User: The target is a planctomycete Type II secretion system protein GspE N-terminal domain-containing protein.

Target sequence: MNMRKEPFGRVAVRKGFVTEKEVDEALHFQRQLAQRGEKHKLIGIIMLEMGMLGTTELIDILKEMEVAAAPAASPAGKKA

Starting binder: SEEDEDENSAEAIIRRTQRARLAILDGMEAEIKKVEAKSGKGDPKTKKKIIAIIERYLEMIYNIVFDALQELKNNN

Predicted complex (target, then binder):
């Protein structure tokens, strides 16, 4: 539900780096920042700041997001 | 009627944009590893520096996406 809006969180859970509860915590924190009028902070940065992720895991997720967006749809006109 | 431009098609723009984003992530990884090698141990100043690097590189990715969306709109 909320994970549909946050591809980073979805990939992070799929890779086993964080739990869905941790993603929910980070999303709540992000929402609180917005409610206070603070600058938008990416959920991956929030997770890094909260200690949920290391830098290697963050980078791995970002690269996976690029690959996941491409391979599932990259074969144009191909049948699955 | 014949499609002649591979560089200006929506597919080519999307592909180039994805390759650029991956290259930026590789550069980000390399810069972070250099910082970690110098500092060594989860030092708070090191963590702040790494977050700044990530934010800077993600901003570059955002600008690339924005430019690609403008190109796709101009081709429409």
């Amino acid at each position: 539900m909320n994970m549909r809006k946050e591809p980073f969180g979805r990939v992070a859970v799929r890779k086993g780096f964080v739990t869905e509860k941790e993603v929910d915590e980070a999303l709540h924190f992000q929402r609180q920042l917005a409610q206070r009028g603070e600058k938008h902070k990416l959920i991956g940065i929030i997770m890094l700041e909260m200690g949920m992720l290391g830098t290697t895991e963050l980078i791995d997720i970002l690269k996976e997001m690029e690959v996941a967006a491409a391979p599932a749809a990259s074969p144009a006109g191909k049948k699955a | 009627s014949e499609e002649d431009e591979d560089e200006n098609s929506a597919e080519a723009i999307i592909r180039r944009t994805q390759r650029a984003r991956l290259a930026i992530l590789d550069g980000m990884e390399a810069e972070i590893k250099k910082v970690e090698a110098k500092s060594g141990k989860g030092d708070p100043k090191t963590k702040k520096k790494i977050i700044a690097i990530i934010e800077r590189y993600l901003e570059m990715i955002y600008n690339i996406v924005f430019d690609a969306l403008q190109e796709l709109k101009n081709n429409n």

Reply: Every structure and outcome here is a computer prediction, with nothing measured in a lab.

User: What happens when the binder takes Leu25 to Gln, Glu29 to Pro and Glu55 to Arg?

Reply: Predicted affinity decreases sharply, and the variant has no reliable placement. In the parent sequence, first-helix Leu25 rests against target Leu62 and Lys63, while Glu29 touches target Ile59 and forms a salt bridge with Lys63. Second-helix Glu55 grazes target Ile45. Proline removes a charge and may distort the helix, but no change is isolated.

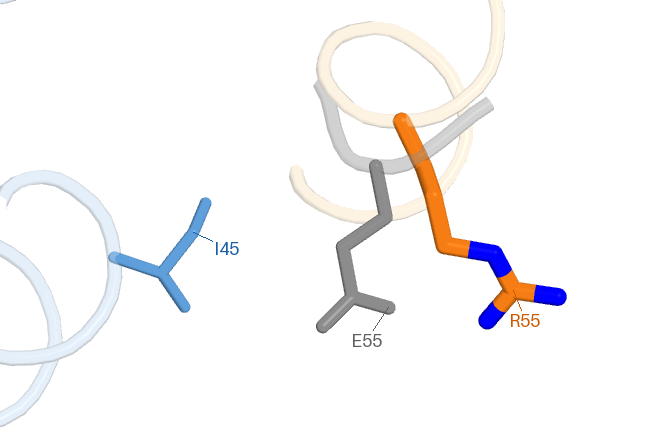
Glu55 to Arg near target Ile45, overlaid on the earlier pose, with the old side chain gray, the new orange and target residues blue. Here and below, any dashes link polar atoms that lie close in one sampled model; some don't hold up in repeat predictions, and the text doesn't count them.

User: And Leu25 to Tyr with Lys47 to Tyr?

Reply: This scores far below the parent sequence. Tyr25 keeps leucine's partners and reaches target Glu66, though its ring may fit poorly. On the second helix, Lys47's hydrogen bond to the backbone of target Leu48 gives way to faint contact with Leu48 and Glu49.

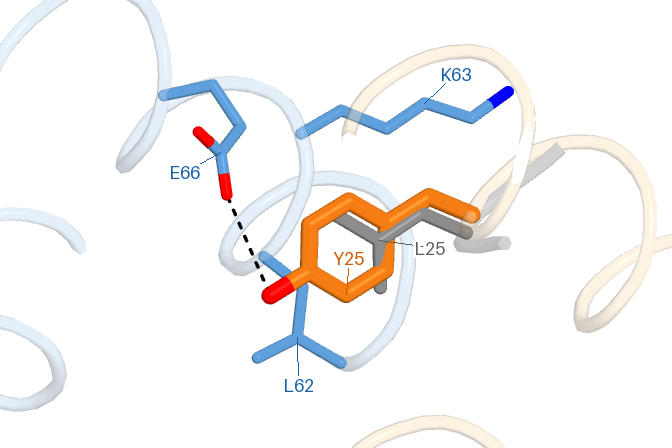
Leu25 to Tyr beside target Leu62, Lys63 and Glu66.

User: What about Glu11 to Lys and Asp26 to Ile?

Reply: The variant underperforms in silico. Binder position 11 has no lasting target contact either way, so the likelier cause is losing Asp26's salt bridge to target Lys63. Binder Leu22 and Ile32 also lose contact with target Glu66 and Thr55, respectively.

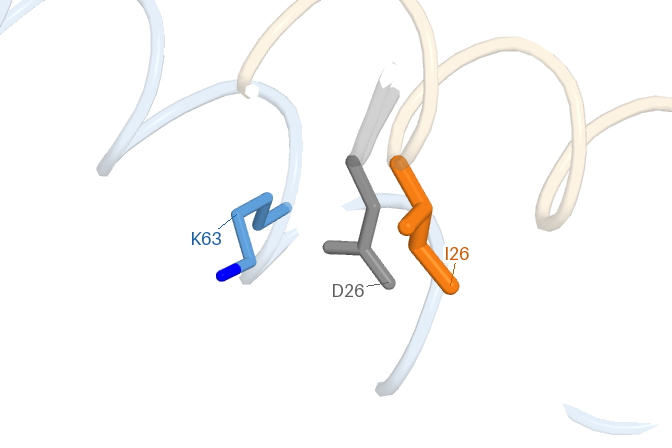
Asp26 to Ile near target Lys63.

User: How do Arg21 to Leu and Leu22 to Ile fare?

Reply: The binder is much less likely to bind, by the model, and its position becomes uncertain. Both original first-helix residues lie against target Glu66, and Arg21 adds a salt bridge that leucine cannot make, a plausible cost.

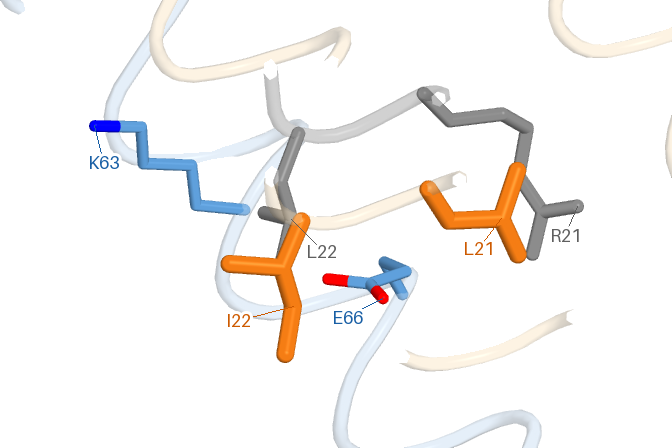
Arg21 to Leu and Leu22 to Ile near target Lys63 and Glu66.

User: Take Arg21 to His, Glu29 to Asp and Glu55 to Gln.

Reply: Predicted affinity decreases steeply, with no dependable pose. Histidine is mostly uncharged and aspartate is shorter than glutamate, so the salt bridges to target Glu66 and Lys63 may both suffer. Gln55's role is unclear.

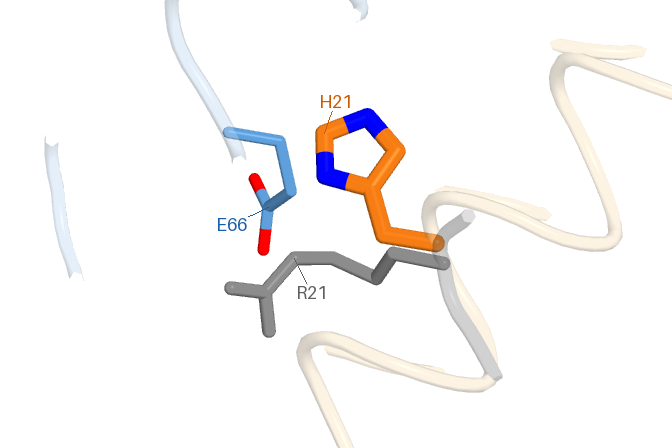
Arg21 to His near target Glu66.

User: What follows from Leu25 to Val and Glu36 to Lys?

Reply: It scores below the parent sequence. Val25 still meets target Leu62 and Lys63, and Lys36, further along the first helix, keeps glutamate's hydrogen bond to target Thr55. Binder Ile32 loses touch with that threonine. The smaller valine or the reversed charge could be responsible.

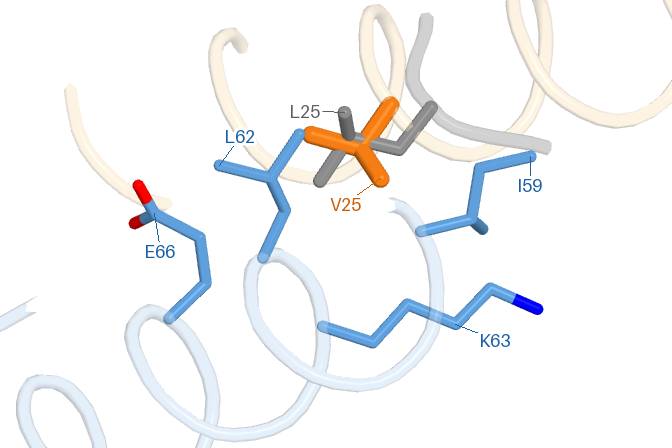
Leu25 to Val among target Ile59, Leu62, Lys63 and Glu66.

User: And Gln18 to Asn, Arg21 to Leu and Ile51 to Val?

Reply: This underperforms badly in silico and finds no convincing placement. Originally, first-helix Gln18 brushes target Glu66 and Ala70, and second-helix Ile51 sits against target Ile45 and Glu49. Suspicion falls again on losing Arg21's charge.

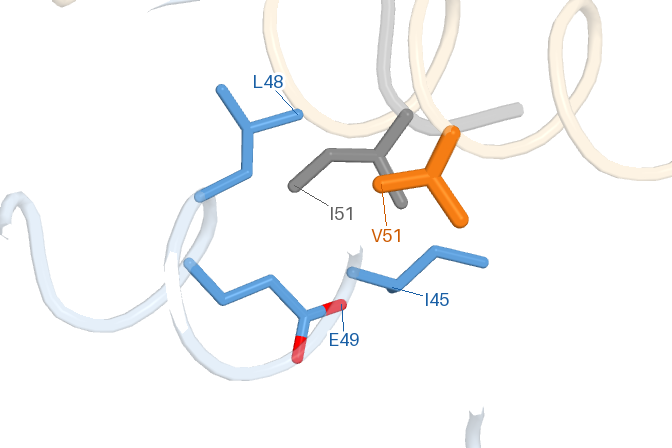
Ile51 to Val near target Ile45, Leu48 and Glu49.

User: What about Lys47 to Met and Tyr62 to Arg?

Reply: Predicted affinity increases, and this becomes the parent sequence. Met47 trades a backbone hydrogen bond for nonpolar contact with target Leu48, which plausibly suits a flexible, oily side chain. Binder position 62 stays off the interface, though it could matter indirectly.

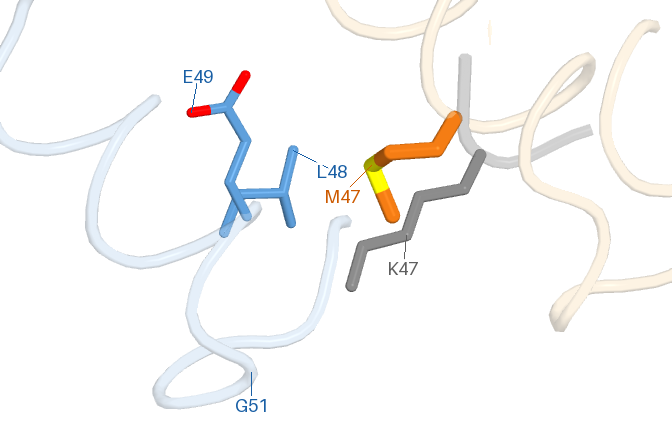
Lys47 to Met beside target Leu48, Glu49 and Gly51.

User: How about Leu25 to Phe, Asp26 to Asn and Glu36 to Lys?

Reply: The variant scores well below the new parent sequence. Phe25 keeps leucine's partners, and Lys36 hydrogen-bonds to target Thr56 as well as Thr55. However, neutral Asn26 and unchanged binder Glu29 both lose their salt bridges to target Lys63, probably outweighing some new nonpolar contacts.

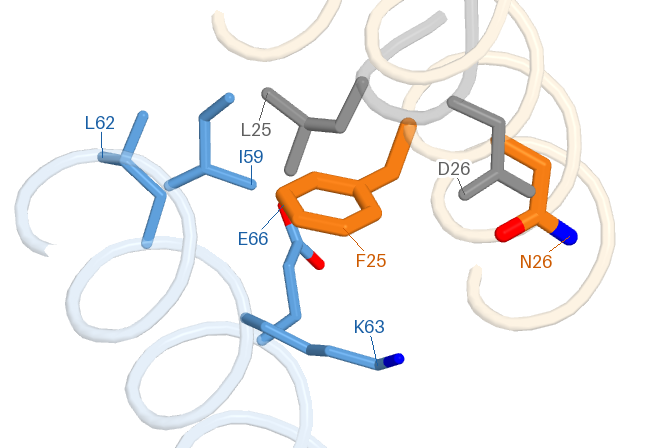
Leu25 to Phe and Asp26 to Asn near target Ile59, Leu62, Lys63 and Glu66.

User: What do Ile51 to Val and Arg62 to Leu do?

Reply: Predicted affinity is about level, so the parent sequence stays. Val51 retains target Ile45 and Glu49, and binder position 62 still has no stable partner. Valine seems tolerated, and Arg62 dispensable.

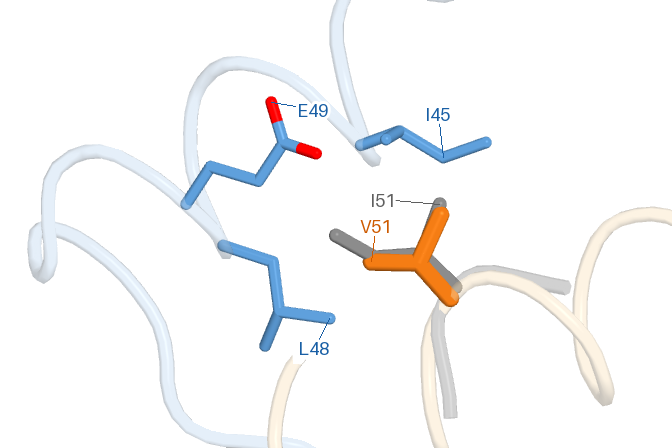
Ile51 to Val beside target Ile45, Leu48 and Glu49.

User: And Ile32 to Leu with Ile51 to Val?

Reply: This pair outperforms the parent sequence in silico and is carried forward. Leu32 still meets target Thr55, and Val51 keeps Ile45 and Glu49, so the contacts don't explain the gain. Since valine looked neutral before, leucine's shape or greater helix preference may be what helps.

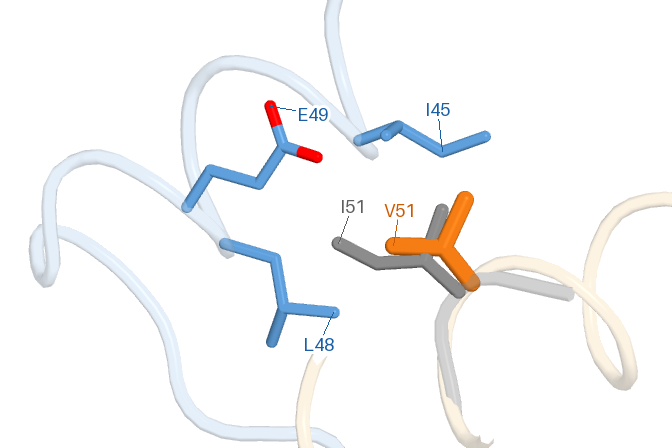
Ile51 to Val with target Ile45, Leu48 and Glu49.

User: What happens with Leu32 to Lys, Glu55 to Leu and Leu58 to Ala?

Reply: By the model, it is far less likely to bind. Lys32 stays against target Thr55 and adds a hydrogen bond to Thr56, but binder Glu36 loses Thr55 and binder Val51 loses target Glu49. Binder Leu55 keeps target Ile45, while Ala58 grazes only target Leu42, no longer Leu62. Losing two leucines may weaken the nonpolar face.

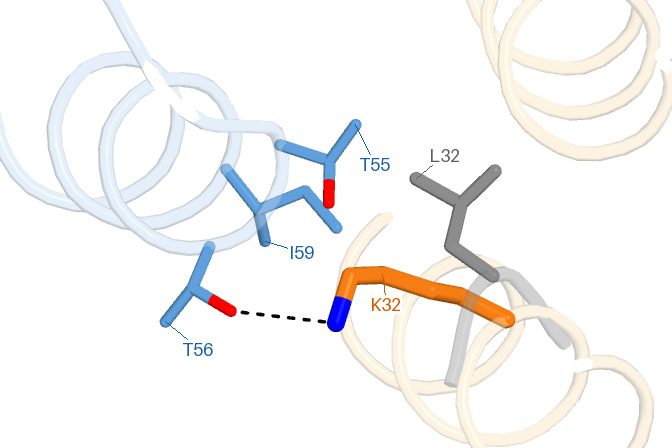
Leu32 to Lys near target Thr55, Thr56 and Ile59.

User: Take Met47 to Phe and Met60 to Lys.

Reply: Predicted affinity decreases. Phe47 touches target Leu48 and Glu49 as methionine does, but binder Val51 loses Glu49, perhaps because the rigid ring fits less easily. Binder position 60 is off the interface, although lysine there could unsettle the fold.

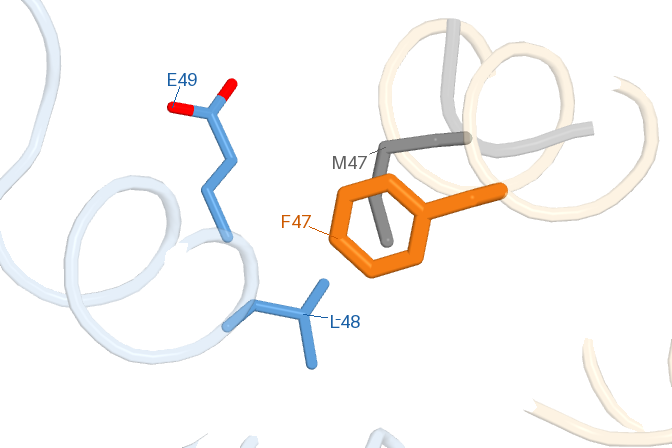
Met47 to Phe beside target Leu48 and Glu49.

User: What about Arg21 to His and Glu36 to Lys?

Reply: The variant underperforms in silico. His21 stays against target Glu66, with a hydrogen bond replacing the salt bridge. Lys36 keeps the hydrogen bond to target Thr55 but lies less closely against it. Either could contribute.

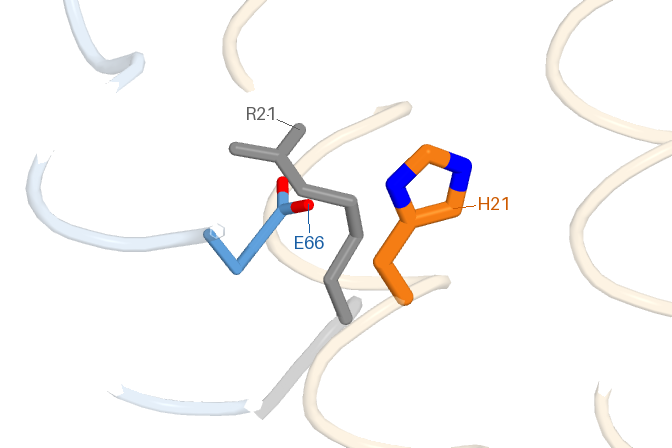
Arg21 to His beside target Glu66.

User: And Glu29 to Ile with Leu58 to Ile?

Reply: Predicted affinity decreases greatly. Ile29 touches target Ile59 and Lys63 but cannot pair with the lysine's charge, a likely cost. Binder Ile58 settles against target Leu42, while binder Leu22 and Leu32 lose target Lys63 and Thr55, respectively.

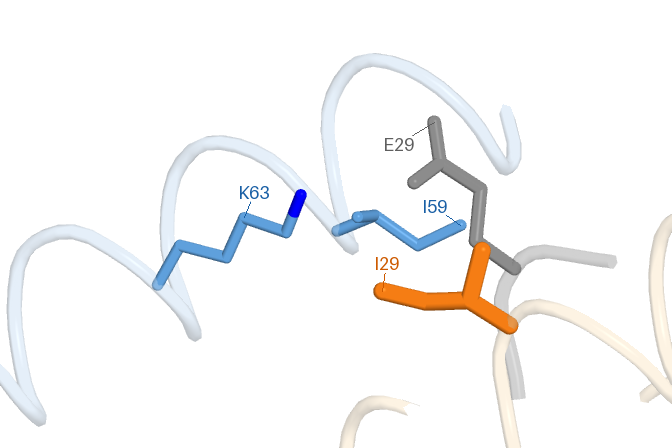
Glu29 to Ile near target Ile59 and Lys63.

User: How do Ile14 to His, Gln18 to Leu and Val65 to Arg fare?

Reply: The variant is more likely to bind, by the model, and becomes the parent sequence. First-helix His14 lies against target Pro71, which isoleucine only skimmed. Position 18 switches from target Ala70 to Glu66, and binder Leu22 moves from Glu66 to Val67. Second-helix Arg65 forms another salt bridge to Glu66, where valine had no partner. All three may contribute.

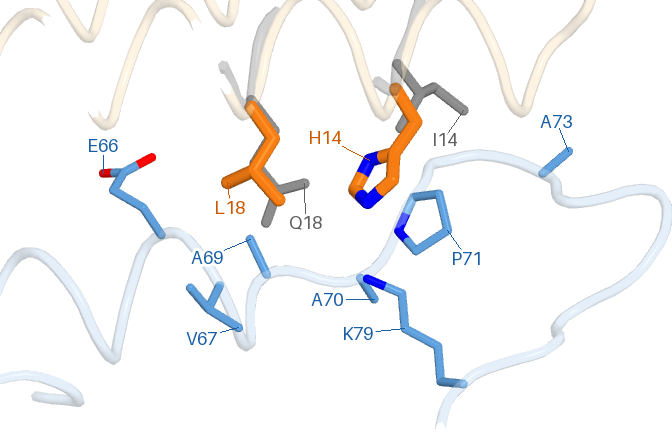
Ile14 to His and Gln18 to Leu near target Glu66, Val67, Ala70 and Pro71.

User: What about Leu18 to Ala and Glu36 to Phe?

Reply: It scores far below the parent sequence, and the pose shifts. Ala18 touches target Ala70 instead of Glu66, and Phe36 meets target Thr55 without being able to hydrogen-bond. Binder Arg65's salt bridge disappears, as does Met47's contact with target Glu49. Either change might have loosened the fit.

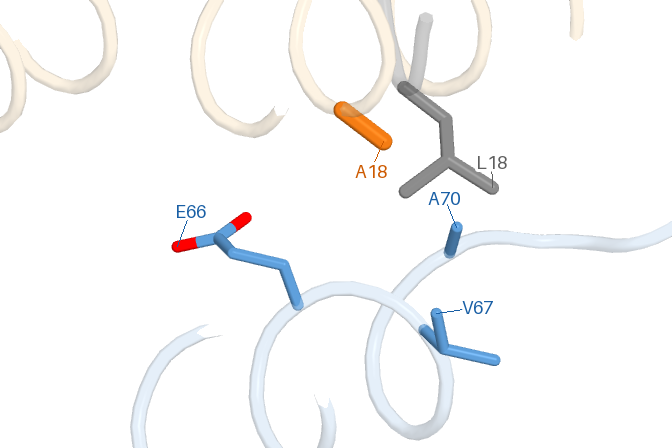
Leu18 to Ala near target Glu66, Val67 and Ala70.

User: Which design is best overall, and what does this target want?

Reply: The best scores far above the start, with a confidently modelled interface. It carries His14, Leu18, Leu32, Met47, Val51, Arg62 and Arg65.

Best sequence: SEEDEDENSAEAIHRRTLRARLAILDGMEAELKKVEAKSGKGDPKTMKKIVAIIERYLEMIRNIRFDALQELKNNN

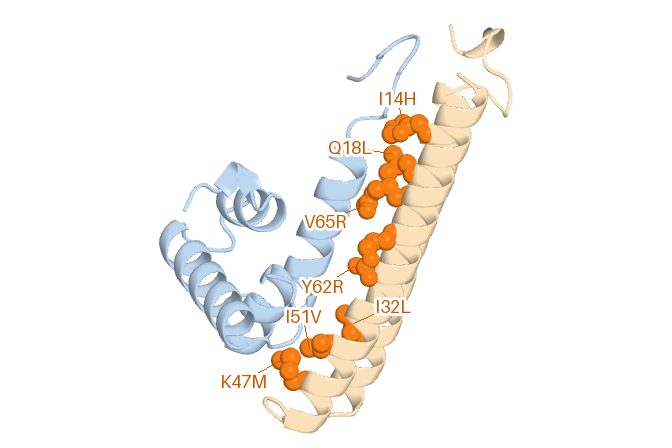
The final complex, with the target pale blue, the binder pale orange and changed side chains as orange spheres.

The predictions favor charge pairing at two target residues: Glu66 with binder Arg21 and Arg65, and Lys63 with binder Asp26 and Glu29. They also favor binder Glu36 hydrogen-bonding to target Thr55.

Elsewhere they mostly prefer medium-sized nonpolar side chains. On the first helix, Leu18, Leu22, Leu25, Met28 and Leu32 cover the target from Thr55 to Val67, with His14 against target Pro71. On the second, Met47, Val51 or Ile51, Ile54 and Leu58 cover target Ile45, Leu48, Glu49, Leu58 and Leu62.

They disfavor removing the salt-bridging charges, replacing Leu25 or Glu36, shrinking Leu18 or Leu58, and placing aromatic rings at binder position 47. These changes always came with others, so each warning is an inference.